The binder covered a stretch of beta sheet and the adjoining loops on the iron donor protein CyaY from unclassified Acidobacteriota. This surface offered an exposed tryptophan and valines for nonpolar packing, serines and a threonine for hydrogen bonding, and positively charged arginine and lysine side chains.

Target sequence: MTEQQFRLEAGRALGEALRALVPLAERRGFDLDLQDGVLQLVFDSPAPAKFVASPHGPARQIWISALGRTYRLAWNAEASAFALEGEALPALLERLTLDFLDRHPG

Starting minibinder, 88 residues: MSRDAREVVRRFREIVERGVREGRISRGMAAVAIDQFESFVRMYGRGEVREEDFPEAFADFTELDNDALREAVAAGRELVRELARRQR

The predicted pose of the binder on its target:
């Protein structure tokens, strides 16, 4: 995938992830922000935490930092999605969010 | 976080942000790296990781073909070592 294709698809993927997470954020009370290609989920409860997702052009990947781990999502052409081990970006972020919120109820 | 831990995170952020200002690190990768470092320092303070766990926690960044990120990670490792020495 070209650099231009990557920028387009990564921007779309981050925007789709933001919109997919809005209902959860409203229901559970965490902040969502997407500015300049950086998607952030900011939690106050059960403890202060942040998930950060952003594209990395040279690797053609979306990188996530969450709870001391990094996740590197490559483009899966078959699924038309950035994914890690078959899990697309919105699903991965939702899973990480629910794992965090449900194991540490506020 | 302790005061020393906050200072170590602040110093790491300054190093990475300098790389951004110099055009050597993208804003997105800077945000990811800073969050990973702060998370590591918080876990270290809670006894959940040890100083020697740092290289594995940052292996993804050092595998990138980006000298500025490698330099920042190396500096971050030294900052965590300094933190560990102060808390003895």
């Amino acid at each position: 995938m070209t650099e231009q294709q990557f920028r387009l698809e990564a921007g779309r993927a981050l925007g789709e992830a933001l919109r997919a997470l809005v209902p959860l954020a409203e229901r559970r009370g965490f902040d969502l922000d997407l500015q300049d290609g950086v998607l952030q989920l900011v939690f106050d409860s059960p403890a202060p935490a942040k998930f950060v997702a952003s594209p990395h052009g040279p690797a053609r990947q979306i990188w996530i930092s969450a709870l001391g781990r990094t996740y590197r999502l490559a483009w899966n052409a078959e699924a038309s999605a950035f994914a890690l081990e078959g899990e697309a970006l919105p699903a991965l972020l939702e899973r990480l969010t629910l794992d965090f919120l449900d194991r540490h109820p506020g | 976080m302790s005061r020393d831990a906050r200072e170590v995170v602040r110093r790491f952020r300054e190093i990475v942000e300098r790389g951004v200002r110099e055009g050597r690190i993208s804003r997105g990768m800077a945000a990811v790296a800073i969050d990973q470092f702060e998370s590591f320092v918080r876990m270290y303070g809670r006894g959940e990781v040890r100083e020697e766990d740092f290289p594995e926690a940052f292996a993804d960044f050092t595998e990138l073909d980006n000298d500025a990120l490698r330099e920042a990670v190396a500096a971050g490792r030294e900052l965590v070592r300094e933190l560990a020495r102060r808390q003895r």

All structures and binding outcomes here were computed predictions, and none was measured in an experiment.

At the start, the binder's second helix laid M29, V32, D35 and Q36 across the sheet. Its third helix supplied D60, F61 and E63, followed by L64 in a loop. Each round mutated the best design so far, called the reference, and was compared with it.

## Round 1

Q to H at position 36 appeared beneficial to predicted binding. The glutamine had hydrogen-bonded to the backbone of the target's G68 and R69. Histidine gave up those bonds, but still lay against the target's R69 and T70 and kept a main-chain hydrogen bond to its S65. These contacts did not explain the gain. The variant became the reference.

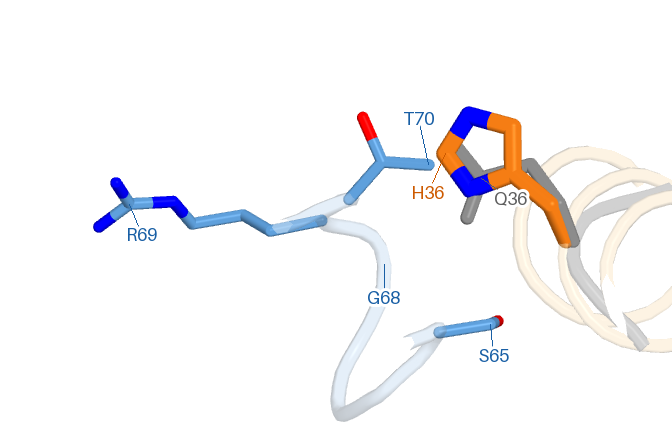
Q to H at position 36, with the old side chain in gray, the new one in orange, and target residues S65, G68, R69 and T70 in blue. Here and below, any dashes link polar atoms that lie close in one sampled model; some don't hold up in repeat predictions, and the text doesn't count them.

## Round 2

When G to N at position 28 and F to V at position 61 were introduced, the modelled complex was far weaker. The binder could not be placed reliably. G28 had grazed the target's V38 and S54, while F61 had rested on its W63 and T70. Crowding by asparagine or loss of the aromatic ring could have been responsible. Neither mutation was kept.

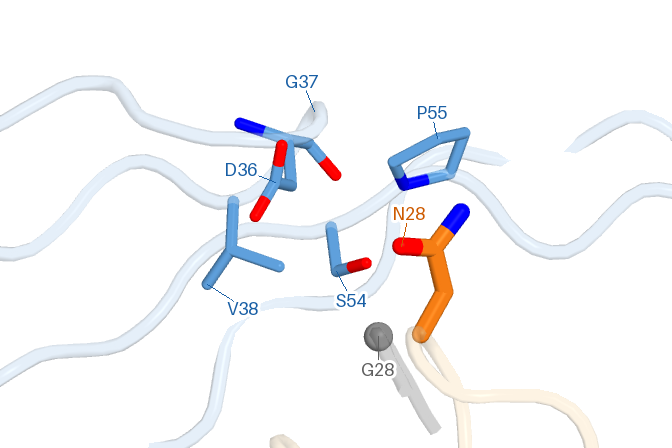
G to N at position 28, near target residues V38, S54 and P55.

## Round 3

Putting M to F at position 29 and D to Q at position 35 into the binder raised its predicted affinity. Like methionine, phenylalanine sat against the target's H56 and W63, whose rings may have suited an aromatic partner. Position 35 traded its contact with target S65 for packing on target K50 and a hydrogen bond to that residue's backbone. Binder V32 also shifted from the target's W63 to S54. Both mutations were carried forward, with their contributions unresolved.

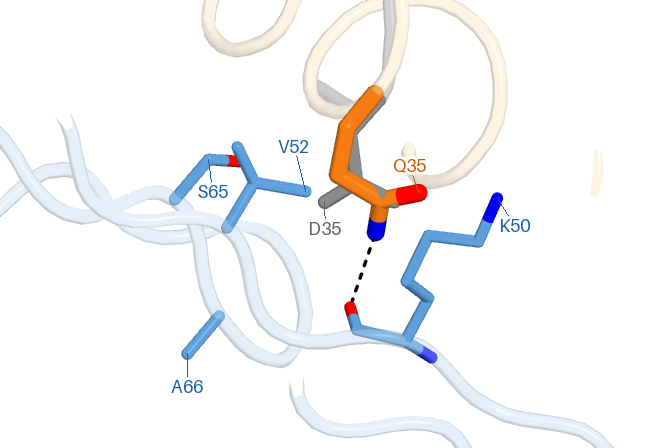
D to Q at position 35, with target residues K50, V52 and S65.

## Round 4

The likely effect of Y to L at position 44 was that binding got neither stronger nor weaker in the prediction. At this point on the second helix, neither side chain made lasting contact with the target, which probably explained the indifference. The reference kept tyrosine.

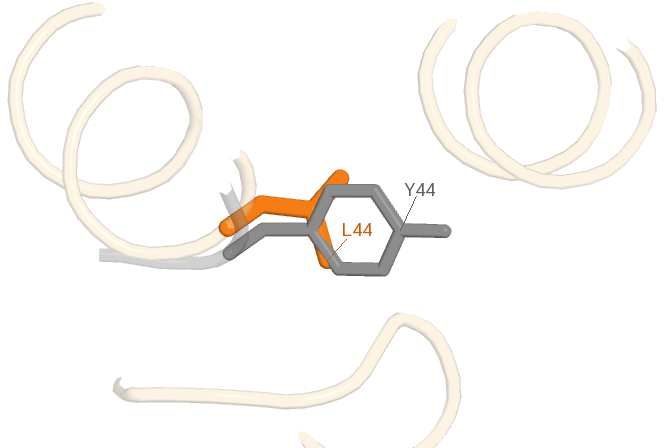
Y to L at position 44, with no target residue near enough to be shown.

## Round 5

V to W at position 32 with H to T at position 36 appeared highly detrimental to predicted binding, and no dependable arrangement of the complex emerged. V32 had rested on the target's S54, where a bulky indole may not have fitted. Threonine, a poor helix former, may also have failed to replace histidine's contacts with the target's S65 and G68 through T70. The pair was discarded.

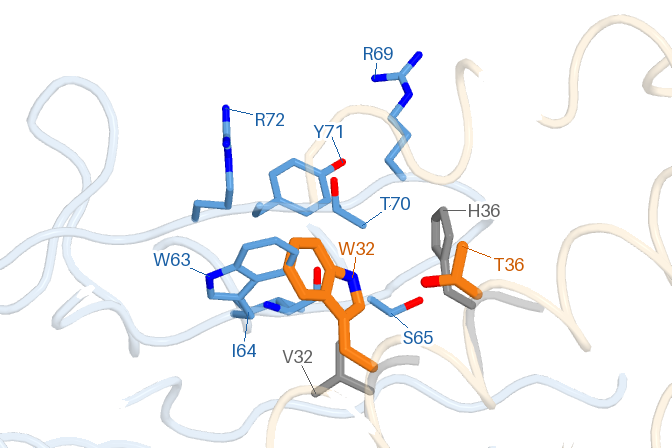
V to W at position 32 and H to T at position 36, overlaid on the earlier pose beside target residues W63, S65, R69 and T70.

## Round 6

When R to E at position 42 and D to G at position 60 were introduced, the computed complex was much weaker. Position 42 lost only a glancing contact with target P48. D60, however, had formed a salt bridge with the target's R72, hydrogen-bonded to its T70 and leaned on its W63, whereas glycine merely brushed W63 and R72. That made the missing aspartate the likelier cause. The reference stood.

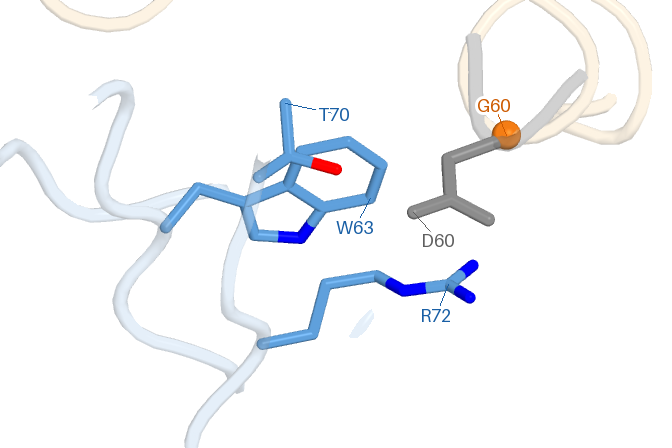
D to G at position 60, facing target residues W63, T70 and R72.

## Round 7

Putting L to R at position 64 into the binder made predicted affinity fall sharply. Leucine had reached from the loop to cover the target's H56 and W63, while arginine found no stable partner. This lone mutation suggested that the two rings favored nonpolar cover over a long, charged side chain that is costly to take out of water. Leucine stayed.

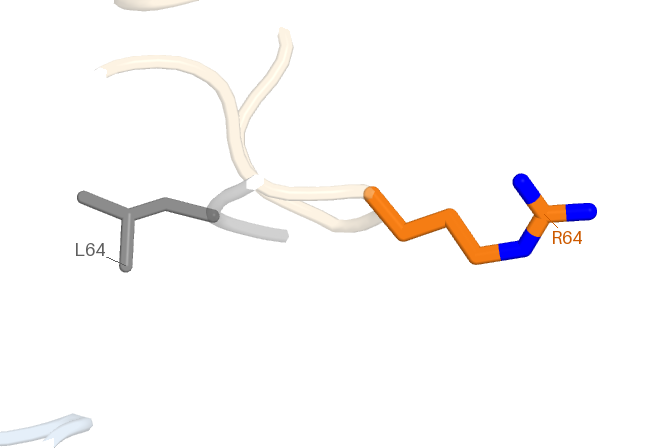
L to R at position 64, with the old binder overlaid on the new pose and no target residue close enough to draw.

## Round 8

The expected effect of S to W at position 39 and D to W at position 60 was much weaker binding. The binder's placement became uncertain. S39 had hydrogen-bonded to the backbone of target G68, and D60 had engaged the target's T70 and R72. Each mutation put a large ring where a small polar group had fitted, so either could have disrupted the interface. Both were dropped.

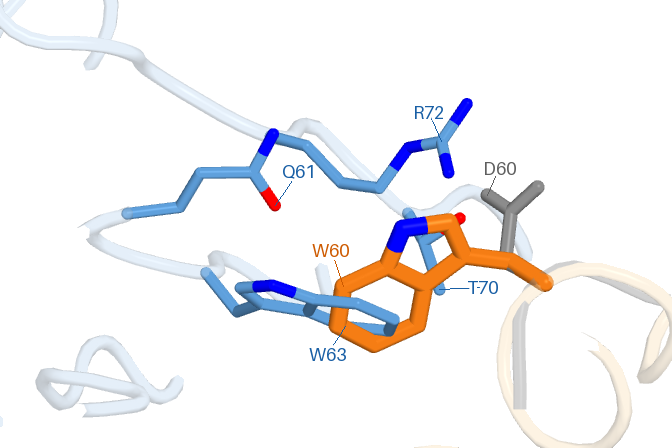
D to W at position 60, superimposed on the earlier pose with target residues W63, T70 and R72.

## Round 9

Q to N at position 35 with H to A at position 36 appeared inconsequential for predicted binding. Asparagine retained the contacts with the target's K50 and V52 and added hydrogen bonds to the backbone and side chain of its S65. Alanine kept the main-chain bond to that serine but lost histidine's packing, and binder S39 lost its bond to target G68. Gains and losses may have cancelled. The reference was unchanged.

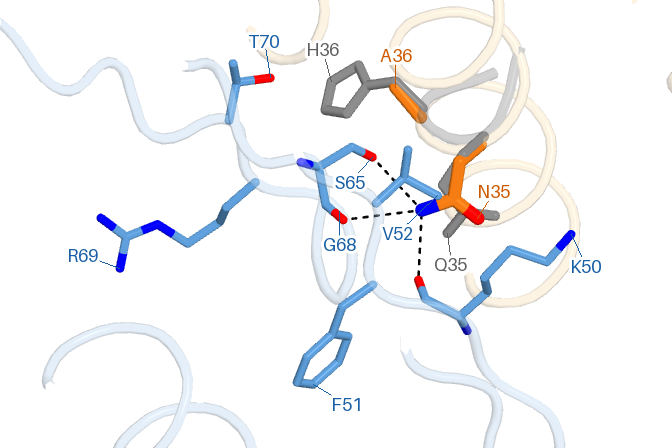
Q to N at position 35 and H to A at position 36, with target residues K50, V52, S65, R69 and T70.

## Round 10

When Q to E at position 35 and H to Y at position 36 were introduced, the predicted complex was far weaker, with no trustworthy geometry. Glutamine had hydrogen-bonded to the backbone of target K50, and glutamate lacks the amide donor that may have made that bond. Tyrosine might also have been too large beside the target's R69 and T70. Neither went forward.

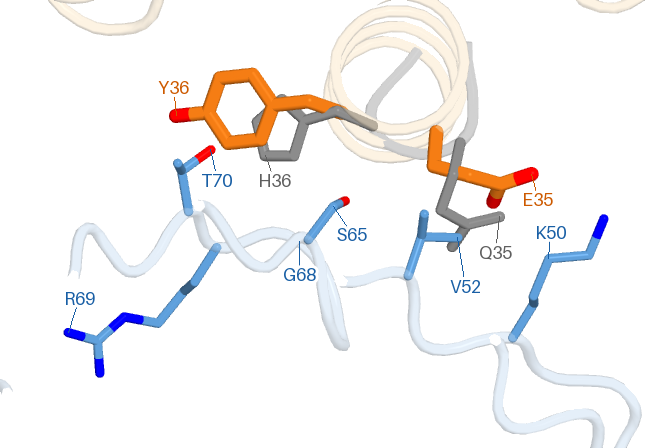
Q to E at position 35 and H to Y at position 36, near target residues K50, V52, S65, R69 and T70.

## Round 11

With A to V at position 33 and Q to N at position 35 in the binder, predicted affinity rose. Asparagine again linked the target's K50 and S65 through hydrogen bonds while resting on its V52, this time with binder H36 still present. The gain came although binder S39 lost its bond to target G68 and binder E63 its salt bridge to target R72. Position 33 had no persistent target contact before or after, though valine might have helped indirectly, so asparagine could not take sole credit. Both mutations entered the reference.

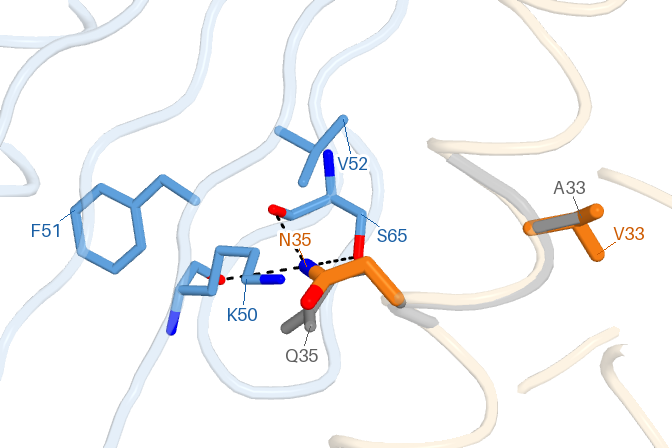
A to V at position 33 and Q to N at position 35, with target residues K50, F51, V52 and S65.

## Round 12

The predicted effect of F to Y at position 29 and H to Y at position 36 was that binding got much weaker. Y29 gained a hydrogen bond to the target's H56 but left its W63, while Y36 kept histidine's partners. Elsewhere, binder G28 and V32 lost their hydrogen bond and packing, respectively, with target S54, and binder D60 lost its bond to target T70. Either tyrosine may have nudged the binder out of its seat. The pair was set aside.

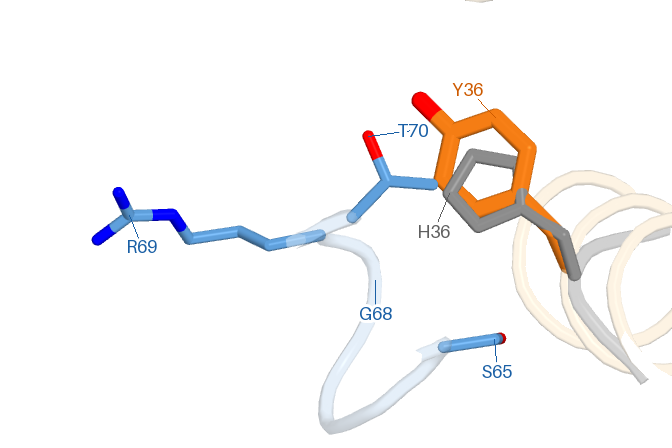
H to Y at position 36, beside target residues S65, G68, R69 and T70.

## Round 13

F to R at position 61 with E to R at position 63 appeared strongly detrimental to modelled binding. R61 still lay on the target's W63 and T70, but position 63 lost its faint contact with target R72. Binder H36 no longer packed against target T70, nor did binder D60 hydrogen-bond to it. Repulsion between the new arginines and the target's R72 was a plausible cause. The reference held.

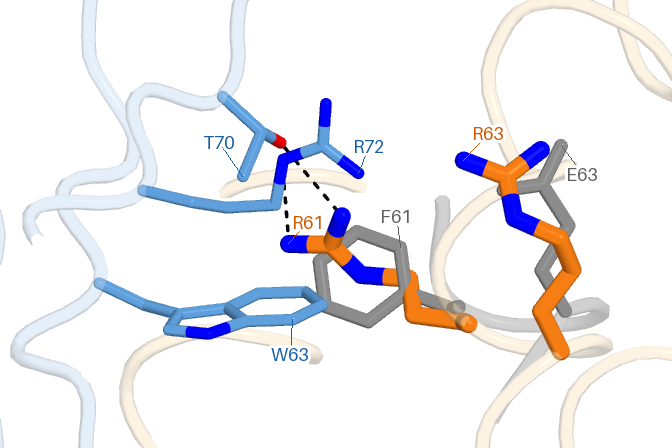
F to R at position 61 and E to R at position 63, with target residues W63, T70 and R72.

## Round 14

When F to S at position 29 and D to Y at position 60 were introduced, the computed complex was far weaker and could not be positioned with confidence. Serine was probably too small to cover the target's H56 and W63, and tyrosine had no charge to pair with its R72. The two effects could not be separated, and neither mutation was retained.

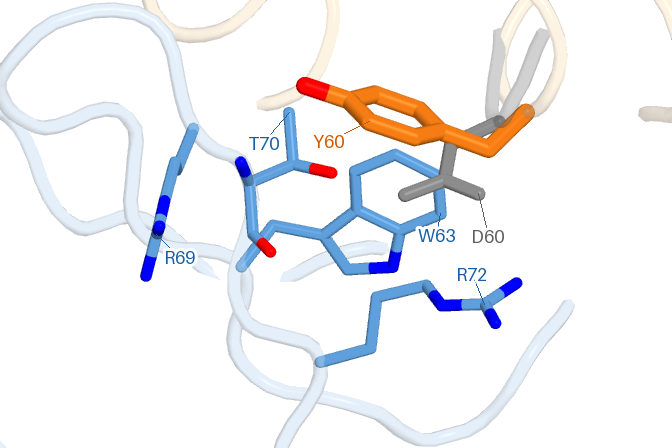
D to Y at position 60, overlaid on the earlier pose near target residues W63, R69, T70 and R72.

## Round 15

With A to G at position 30 and H to N at position 36 in the binder, predicted affinity roughly held. Position 30 never engaged the target steadily. N36 gave up packing on the target's R69 and T70 but added a side-chain hydrogen bond to its S65. Binder G28 lost its bond to target S54, while binder R27 bonded to the backbone of target D36, and binder S39 and M43 settled against target L67. The exchange seemed about even, and the reference remained.

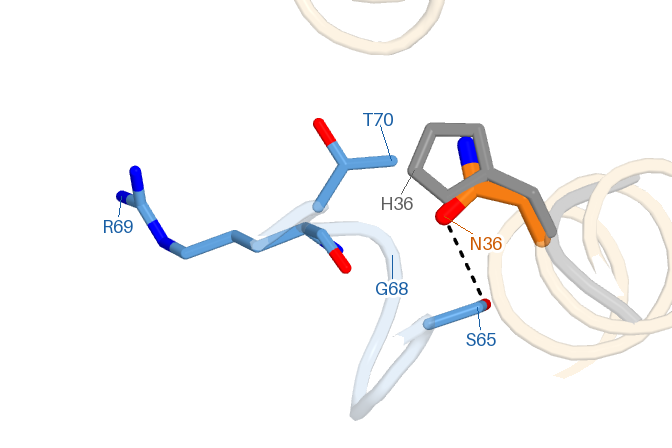
H to N at position 36, with target residues S65, G68, R69 and T70.

## Round 16

The expected effect of D to R at position 60 was that binding got far weaker, leaving no credible docked arrangement. A short acid that had paired with the target's R72 and hydrogen-bonded to its T70 became a long, positive side chain. This isolated change, like the earlier pairs containing glycine, tryptophan or tyrosine here, suggested that aspartate's charge and size suited the site. Aspartate was kept.

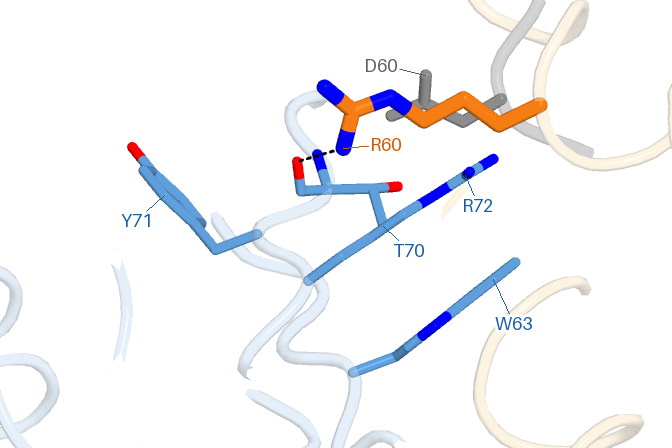
D to R at position 60, facing target residues W63, T70, Y71 and R72.

## What the predictions favored

The best design came from round 11. It carried M to F at position 29, A to V at position 33, D to N at position 35 (by way of Q) and Q to H at position 36. It was predicted to bind far better than the start, through a confidently modelled interface.

Final sequence: MSRDAREVVRRFREIVERGVREGRISRGFAAVVINHFESFVRMYGRGEVREEDFPEAFADFTELDNDALREAVAAGRELVRELARRQR

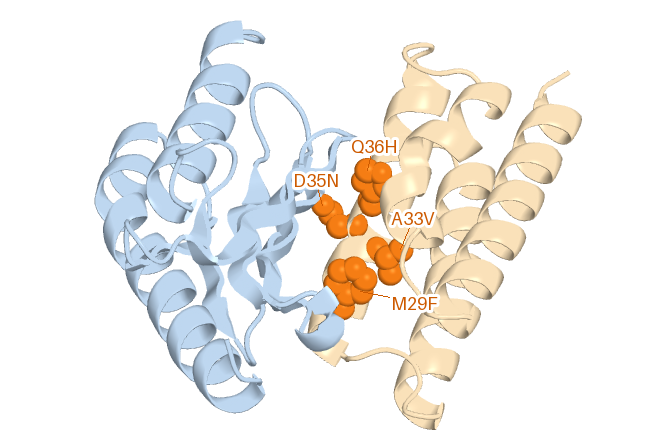
The whole final complex, with the target in pale blue, the binder in pale orange and the side chains that differ from the start as orange spheres.

The predictions favored nonpolar cover around the target's H56 and W63, supplied by binder F29, F61 and L64, next to an aspartate at binder position 60 that met the target's T70 and R72. Single mutations supported D60 and L64 directly, while the evidence for the phenylalanines came from pairs.

Along the binder's second helix, they favored a neutral amide at position 35, with asparagine reaching both K50 and S65 of the target. Histidine outperformed glutamine at position 36, although alanine and asparagine were tolerated alongside other changes. The small binder residues G28, A31 and V32 lay close against the sheet at the target's V38 and S54.

The clearest things to avoid were arginines at binder positions 60 and 64. Paired mutations also argued against other replacements of D60, positive charge at 61 and 63, shrinking either phenylalanine, tyrosine at 36, and added bulk at 28, 32 or 39.